Target, the lysine N-acyltransferase MbtK from Streptomyces: MHMGTGEEYRAPAPSGAAGEQETVELPAPPAPPRTPSGPPGGDLLDGVPDWGPAAVADGPVRRSLRLRPVRPQSDLPLLTAWFGGPAAEFWEPPRDPAERLAALLSGDGREVPCLGLLDGAPAGYWELYRADLSVLAGRFPCLPHDTGMRVLLAPALARRPGPAAALLAAAGELVLHSRPACRRVLAAPDVRDGAVVTAHHRAGFRTVTELTAEAVTGAGAGGRTSPARRIAVLVRER

Starting binder, a nanobody (VHH) numbered sequentially along its chain: DVQLVESGGGLVQPGGSLRLSCAASESIFSDDAMAWYRQGPGEQRELVAVIYGGGLTDYADSVKGRFTISRDNAKNMVYLLMSNLRPEDTAVYYCNRIFDGPWGQGTQVTVSS

In silico complex, binder last:
């Protein structure tokens, strides 16, 4: 039985980029109008079982994107193949994809695994999460209902920057449309994944800071440590 | 852009079989996802089958067990083997890369007694 190490890096390391805003105190955004709803822990993605359609446009090409929660019995073979393939180079693949998906789907809605369907064909895997209720909120000034997305694009899409950017733009629109209380969509790709970072920029996200992701230290007698990785915090506002 | 030309359609009796072909004008990369779609009279275009670069396939529920998608990257071909055809399979069938350009003309399949 493996237990995760309990400690994440604090973002104590200063940003190396002079122009980037690190996690130092930001001006508070204006408070949104007070609303009488909704429970903070149960509101992420419950009750939104099928988002879409949203238009995906790349020049004259028009497609339709939908996001739905993963259905493990039908989706697992494809997701297992994607996590074992080259598109997952900068992902930490789940040790047992079936167990990970079951845990996420049985949770309280703070994080939901989704499949993206482009004209009905699987095009990518999304994990959507309440960024303001995640570990990111301890390291980055999140606003209430900030929605994070982690994306594993199908290999054919990942190698084509125009279609990839169009798909990510449509996904951002789906989040903002489907969650009216959400004002920002966040992504946190590995900085080494230049193609994915570029596709997000083309999709209207901007880099606001970089953080050091938690170094995963094995508890083995060998003394091995995983190298720390850096993520780019990307934001797209309404 | 890759041009895709569908062929192999025709008139067939219920229970019959057809094999559709999709020829690409340029090389199909081994990691491209290729799909067959269909559009029946007065209906929206719908996914029928998809094959990914690693050979994994997926099918619409209405055709599972009856249709088989396959590819031959060396010949730049994608195929759809249709078995046990039913009148509701009557449609124009289109081949497409799932992240790519305009639809082709398609190939008509008509299933009638």
């Amino acid at each position: 039985m493996h237990m995760g190490t309990g400690e994440e890096y604090r973002a104590p390391a200063p940003s190396g980029a002079a122009g980037e805003q690190e996690t130092v105190e930001l001006p508070a955004p204006p408070a949104p109008p007070r609303t009488p709803s909704g429970p903070p822990g149960g509101d992420l993605l419950d009750g939104v079982p099928d988002w879409g359609p949203a238009a995906v446009a790349d020049g004259p090409v028009r497609r339709s994107l939908r996001l739905r929660p993963v259905r493990p019995q039908s989706d697992l073979p494809l997701l297992t193949a994607w996590f074992g393939g080259p598109a997952a180079e900068f992902w930490e693949p789940p040790r047992d994809p079936a167990e990970r998906l079951a845990a996420l789907l049985s949770g309280d809605g703070r994080e939901v695994p989704c499949l993206g369907l482009l004209d009905g064909a699987p095009a990518g895997y999304w994990e959507l999460y309440r960024a303001d209720l995640s570990v990111l909120a301890g390291r980055f000034p999140c606003l209430p209902h900030d929605t994070g997305m982690r994306v594993l694009l199908a290999p054919a899409l990942a190698r084509r920057p125009g279609p990839a950017a169009a798909l990510l733009a449509a996904a951002g629109e789906l989040v903002l449309h489907s969650r009216p209380a959400c004002r920002r969509v966040l992504a946190a790709p590995d900085v080494r994944d230049g193609a994915v970072v570029t596709a997000h920029h083309r999709a209207g996200f901007r880099t606001v800071t970089e953080l050091t992701a938690e170094a995963v230290t094995g508890a083995g007698a060998g003394g091995r440590t995983s190298p720390a990785r850096r993520i780019a915090v990307l934001v797209r506002e309404r | 852009d890759v041009q895709l030309v569908e062929s192999g359609g025709g008139l067939v009796q219920p229970g019959g079989s057809l094999r559709l072909s999709c020829a690409a004008s340029e090389s199909i990369f081994s990691d491209d996802a290729m799909a067959w779609y269909r559009q029946g009279p007065g209906e929206q275009r719908e996914l029928v089958a998809v094959i990914y670069g690693g050979g994994l396939t997926d099918y619409a529920d209405s055709v599972k067990g009856r249709f088989t998608i396959s590819r031959d990257n060396a010949k730049n071909m994608v195929y759809l083997l249709m078995s046990n055809l039913r009148p509701e399979d009557t449609a124009v069938y289109y081949c497409n890369r799932i992240f790519d350009g305009p639809w082709g003309q398609g190939t008509q399949v008509t299933v009638s007694s």

The site spanned helices, strands and loops of the target. It offered nonpolar surface around P77, L78, L118, A121, P122, A156 and L157, basic side chains at R63, R159 and R160, and acidic ones at D58 and D119. The binder approached it with all three CDRs and part of its framework. All structures and binding outcomes here were computed, not measured.

Each variant was compared with the reference, the best design up to that point, beginning with the starting binder. Edit positions always refer to the binder.

## Variant 1: positions 31 and 33

For D to R at position 31 with A to E at position 33, both in CDR1, the call was that predicted binding went sharply down. D31 had formed a salt bridge with target R159, which R31 only grazed. E33 gained a hydrogen bond to the backbone of target A156, but binder F29 lost its packing on R159 and binder N96 its hydrogen bond to target R63. Reversing a charge beside an arginine was a plausible cause, though neither edit was tested alone.

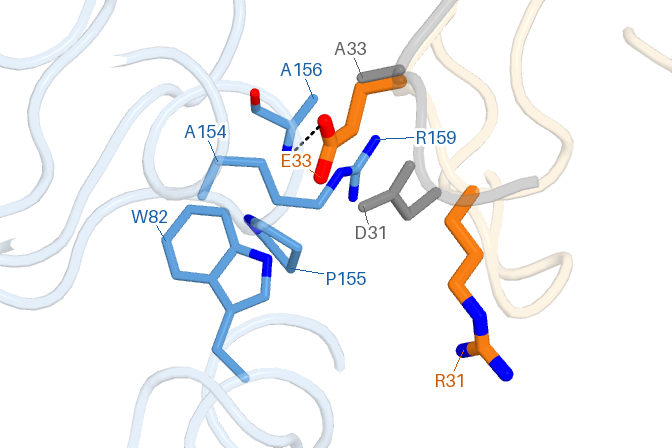
D to R at position 31 and A to E at position 33 near target A156 and R159, with old side chains gray, new ones orange and target residues blue. These views use one predicted model apiece and draw its polar contacts as dashes; the text counts only contacts that most of the models share.

## Variant 2: position 101

G to P at position 101, in CDR3, was evaluated, and the prediction was strongly unfavorable. The backbone of G101 had hydrogen-bonded to target R63, and the variant could not be placed reliably on the target. Proline restricts the backbone far more than glycine does, which may have prevented the loop from taking its binding shape.

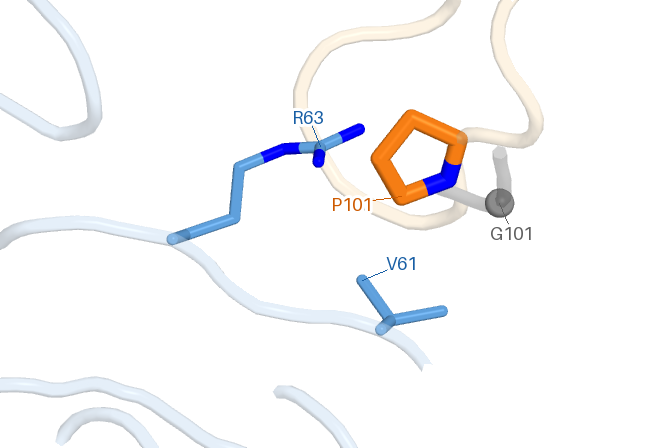
G to P at position 101, laid onto the reference pose, near target V61 and R63.

## Variant 3: position 29

Changing F to S at position 29, in CDR1, was expected to make binding much weaker. The ring of F29 had rested against target R159, and with serine no dependable binding arrangement emerged. A short, neutral side chain perhaps offered that arginine too little.

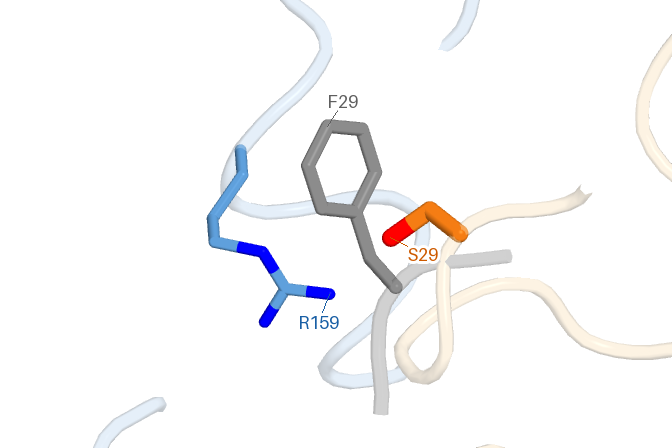
F to S at position 29, beside target R159.

## Variant 4: positions 56 and 98

The variant with L to E at position 56 and I to N at position 98 was predicted to be a severely impaired binder. L56 in CDR2 had lain against target P77 and L78, and I98 in CDR3 against target A121. The variant's placement was uncertain. Both edits put polar groups against nonpolar surface, so either could have been responsible.

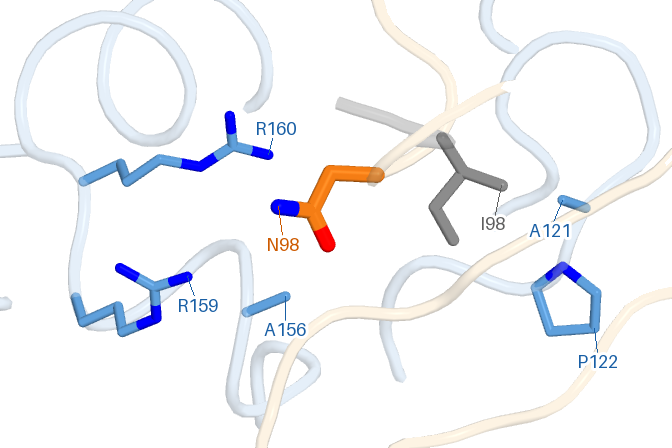
I to N at position 98, laid onto the reference pose, near target A121, P122 and R160.

## Variant 5: position 96

Modelling suggested that N to E at position 96, in CDR3, greatly hindered recognition of the target. N96 had hydrogen-bonded to target R63. Glutamate might seem a natural partner for arginine, yet no convincing complex was found. Its extra length, or the cost of burying a charge, may have outweighed the attraction.

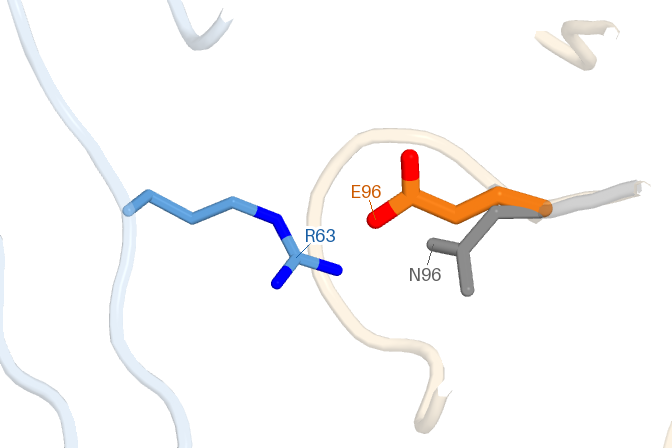
N to E at position 96, laid onto the reference pose, beside target R63.

## Variant 6: positions 32 and 99

For D to S at position 32 with F to Y at position 99, predicted binding fell steeply. D32 had made a salt bridge with target R159, while F99 had sat against target L118 and L157 and hydrogen-bonded through its backbone to target R160. The variant had no well-defined pose. Losing the charge and adding a hydroxyl among leucines were both plausible penalties, and they could not be separated.

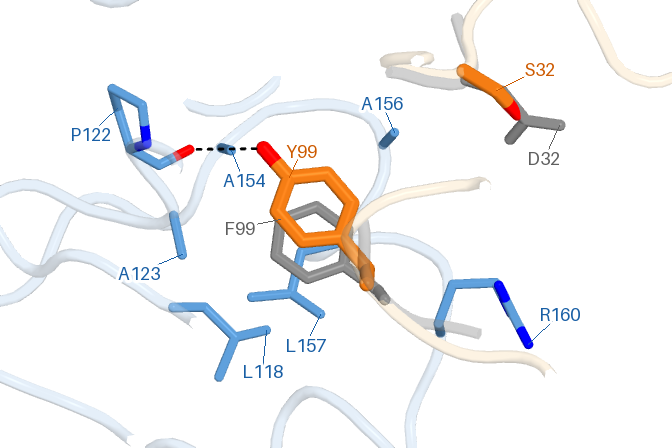
D to S at position 32 and F to Y at position 99, near target L118, L157 and R160.

## Variant 7: positions 31 and 52

D to W at position 31 was evaluated together with Y to S at position 52, and the computed call was highly unfavorable. The edits removed the salt bridge from D31 to target R159 and the CDR2 ring that had covered target L78 and P122. Where the variant would sit was unclear, and either loss might have accounted for the result.

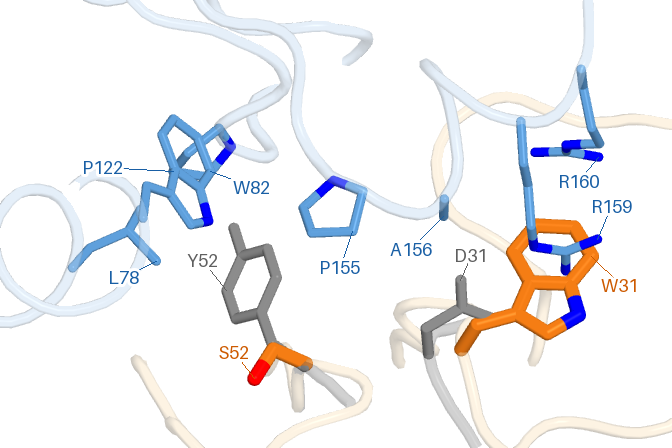
D to W at position 31 and Y to S at position 52, laid onto the reference pose, near target L78, P122 and R159.

## Variant 8: position 98

Introducing I to P at position 98 was expected to weaken binding greatly. I98 had contacted target A121, and the proline variant gave no trustworthy pose. As with asparagine earlier, the branched nonpolar side chain was gone, and proline may also have distorted CDR3 just before F99.

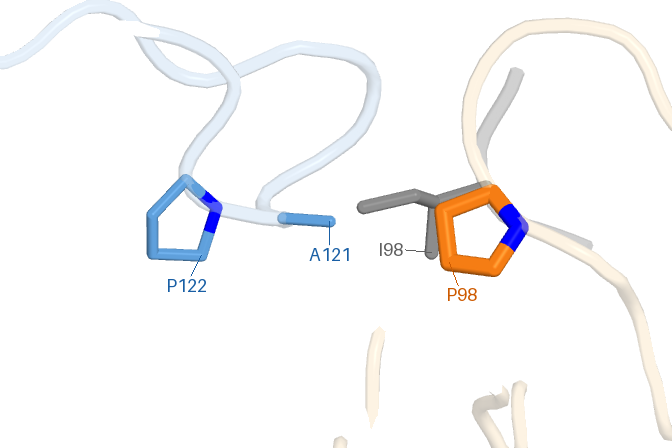
I to P at position 98, near target A121 and P122.

## Variant 9: position 58

The verdict on D to I at position 58, in CDR2, was an improved binder by prediction. The binder's D58 had made no consistent contact, whereas I58 packed against target P122. Replacing an unpaired charge with a hydrocarbon side chain probably extended the nonpolar patch formed by binder Y52 and L56. This variant became the reference.

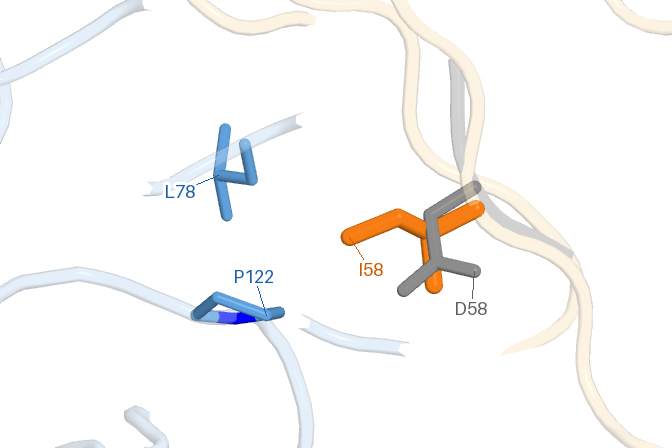
D to I at position 58, near target L78 and P122.

## Variant 10: position 52

Modelling suggested that Y to M at position 52 badly hindered recognition. In the reference, Y52 lay against target L78 and hydrogen-bonded to the backbone of target P122. M52 packed on P122 but kept neither interaction. Binder L56 also left target P77, and the hydrogen bond from binder Y37 to target D119 no longer involved that residue's backbone. New packing by binder R97 and D100 on target R160 evidently did not compensate. Tyrosine seemed to supply both shape and a polar anchor.

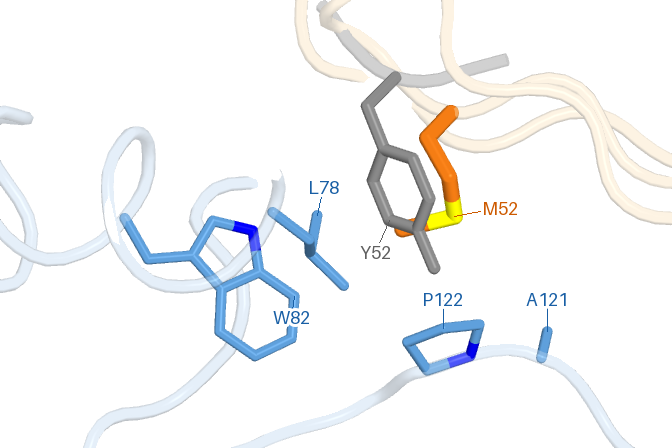
Y to M at position 52, near target L78, A121 and P122.

## Variant 11: position 29

For F to E at position 29, the call was that predicted binding went up. E29 only brushed target R159, where F29 had packed. Binder D100 gained contact with target P163, and binder W103 lost contact with target R63. These contacts did not clearly explain the gain. The ring was evidently dispensable in this reference, and general attraction to the nearby arginines might explain why glutamate fared better than serine had. The edit was carried forward.

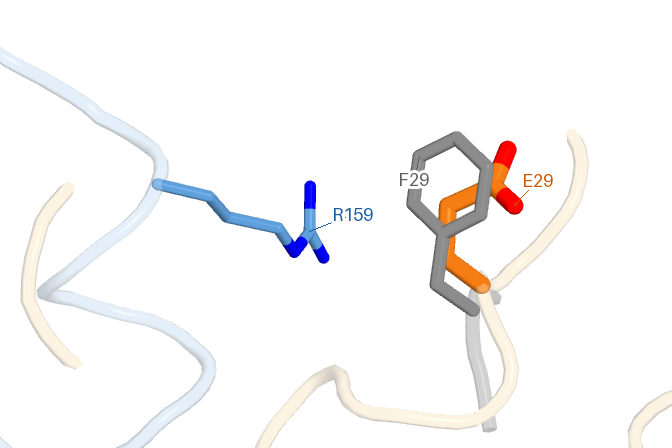
F to E at position 29, beside target R159.

## Variant 12: positions 30 and 33

S to D at position 30 and A to I at position 33 were evaluated together, and the prediction was favorable. Position 30 made no lasting contact before or after. A33 had hardly reached target A156, whereas I33 packed against both A156 and L157.

The pose shifted, adding contacts from binder D31 to target A156, binder Y52 to target P122, and binder F99 to target V56. Binder I98 left target A121 and F99 left target A123, while binder R97 moved away from the like-charged target R160. Better nonpolar filling and less repulsion were plausible reasons, although neither edit could be credited alone. Both entered the reference.

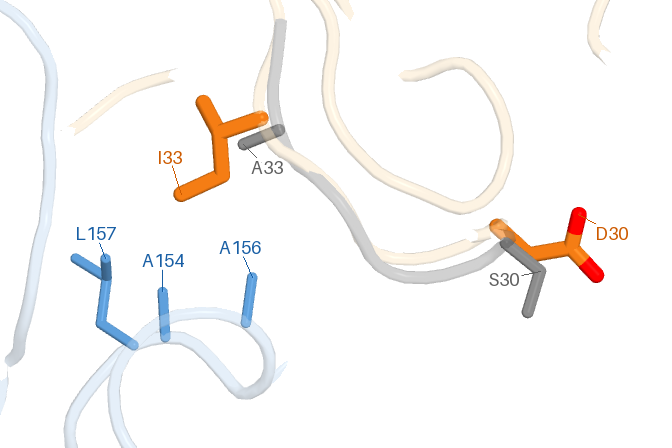
S to D at position 30 and A to I at position 33, with target A154, A156 and L157.

## Variant 13: position 52

Changing Y to W at position 52 was expected to make binding far weaker. W52 lay on target A121, P122 and A123 but gave up tyrosine's contact with L78 and its hydrogen bond to the P122 backbone. In the shifted pose, binder Y37 traded target D119 for R63, binder L47 left target G120, and binder R97 again approached target R160. As with methionine, nonpolar bulk apparently could not replace the particular fit of tyrosine.

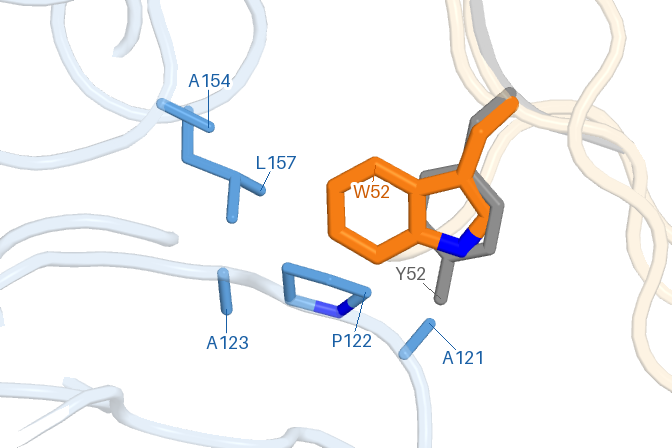
Y to W at position 52, with the old binder laid onto the new pose, near target A121, P122 and A123.

## Variant 14: positions 58 and 101

The variant with I to F at position 58 and G to P at position 101 was predicted to be an impaired binder. F58 packed on target P122, as I58 had. By this stage, the backbones of binder D100 and G101 were hydrogen-bonded to the target's D58. Both bonds were lost: P101 merely skimmed target V61, and the D100 backbone bonded to target R63 instead. Proline lacks a backbone NH and had already fared poorly alone, making it the likelier cause, but the effect of phenylalanine remained unresolved.

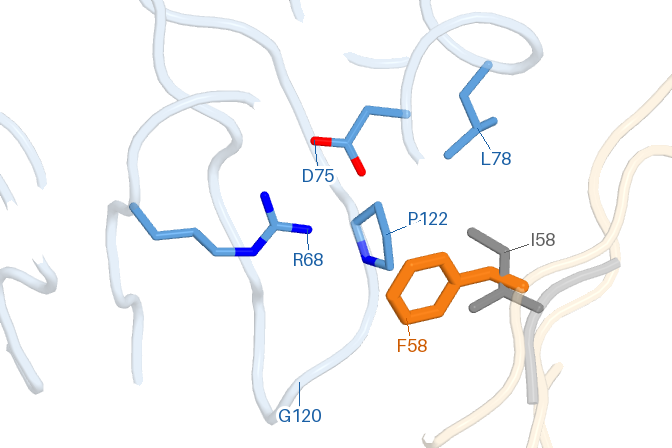
I to F at position 58, near target L78, G120 and P122.

## Variant 15: positions 32 and 56

Modelling suggested that D to Y at position 32 with L to Y at position 56 hindered recognition. Y32 gave up the salt bridge to target R159 and made only glancing contact with target A156, R159 and R160. Y56 covered target P77 and L78, as leucine had. The lost salt bridge was the more visible explanation, though the edits were not separated.

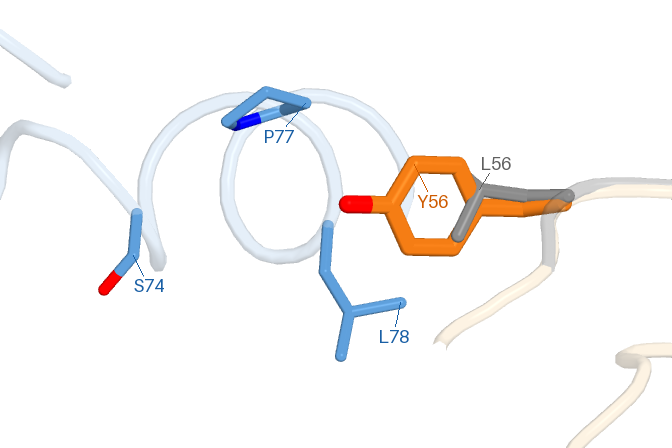
L to Y at position 56, with the old binder laid onto the new pose, near target S74, P77 and L78.

## Final design and site preferences

The best design overall was variant 12, with a confidently modelled interface and far better predicted binding than the start. It carried F to E at position 29, S to D at position 30, A to I at position 33 and D to I at position 58.

Final sequence: DVQLVESGGGLVQPGGSLRLSCAASESIEDDDIMAWYRQGPGEQRELVAVIYGGGLTIYADSVKGRFTISRDNAKNMVYLLMSNLRPEDTAVYYCNRIFDGPWGQGTQVTVSS

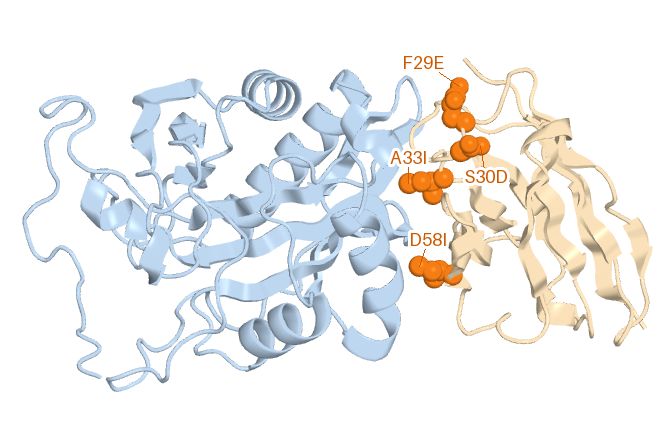
The whole final complex, with the target pale blue, the binder pale orange and side chains that differ from the start as orange spheres.

The predictions favored an acidic CDR1 facing target R159, with binder D31 and D32 forming salt bridges and E29 nearby. They also favored close nonpolar packing: binder I33 on target A156 and L157, L56 on target P77 and L78, I58 on target P122, and F99 among target V56, L118, L157, P163, A166 and L167. Support for the choices at positions 30, 31, 32, 33, 56 and 99 came only from paired edits.

Binder position 52 was best served by tyrosine, which combined ring packing with a hydrogen bond to the target's P122 backbone. Position 96 favored asparagine over glutamate opposite target R63, and glycine at position 101 allowed backbone bonding to the target's D58. Framework residues Y37 and L47, never edited, met target D119 to A121.

The predictions argued against removing the acids that paired with target R159, placing polar side chains on the nonpolar patches, replacing the binder's Y52, and introducing proline at binder position 98 or 101.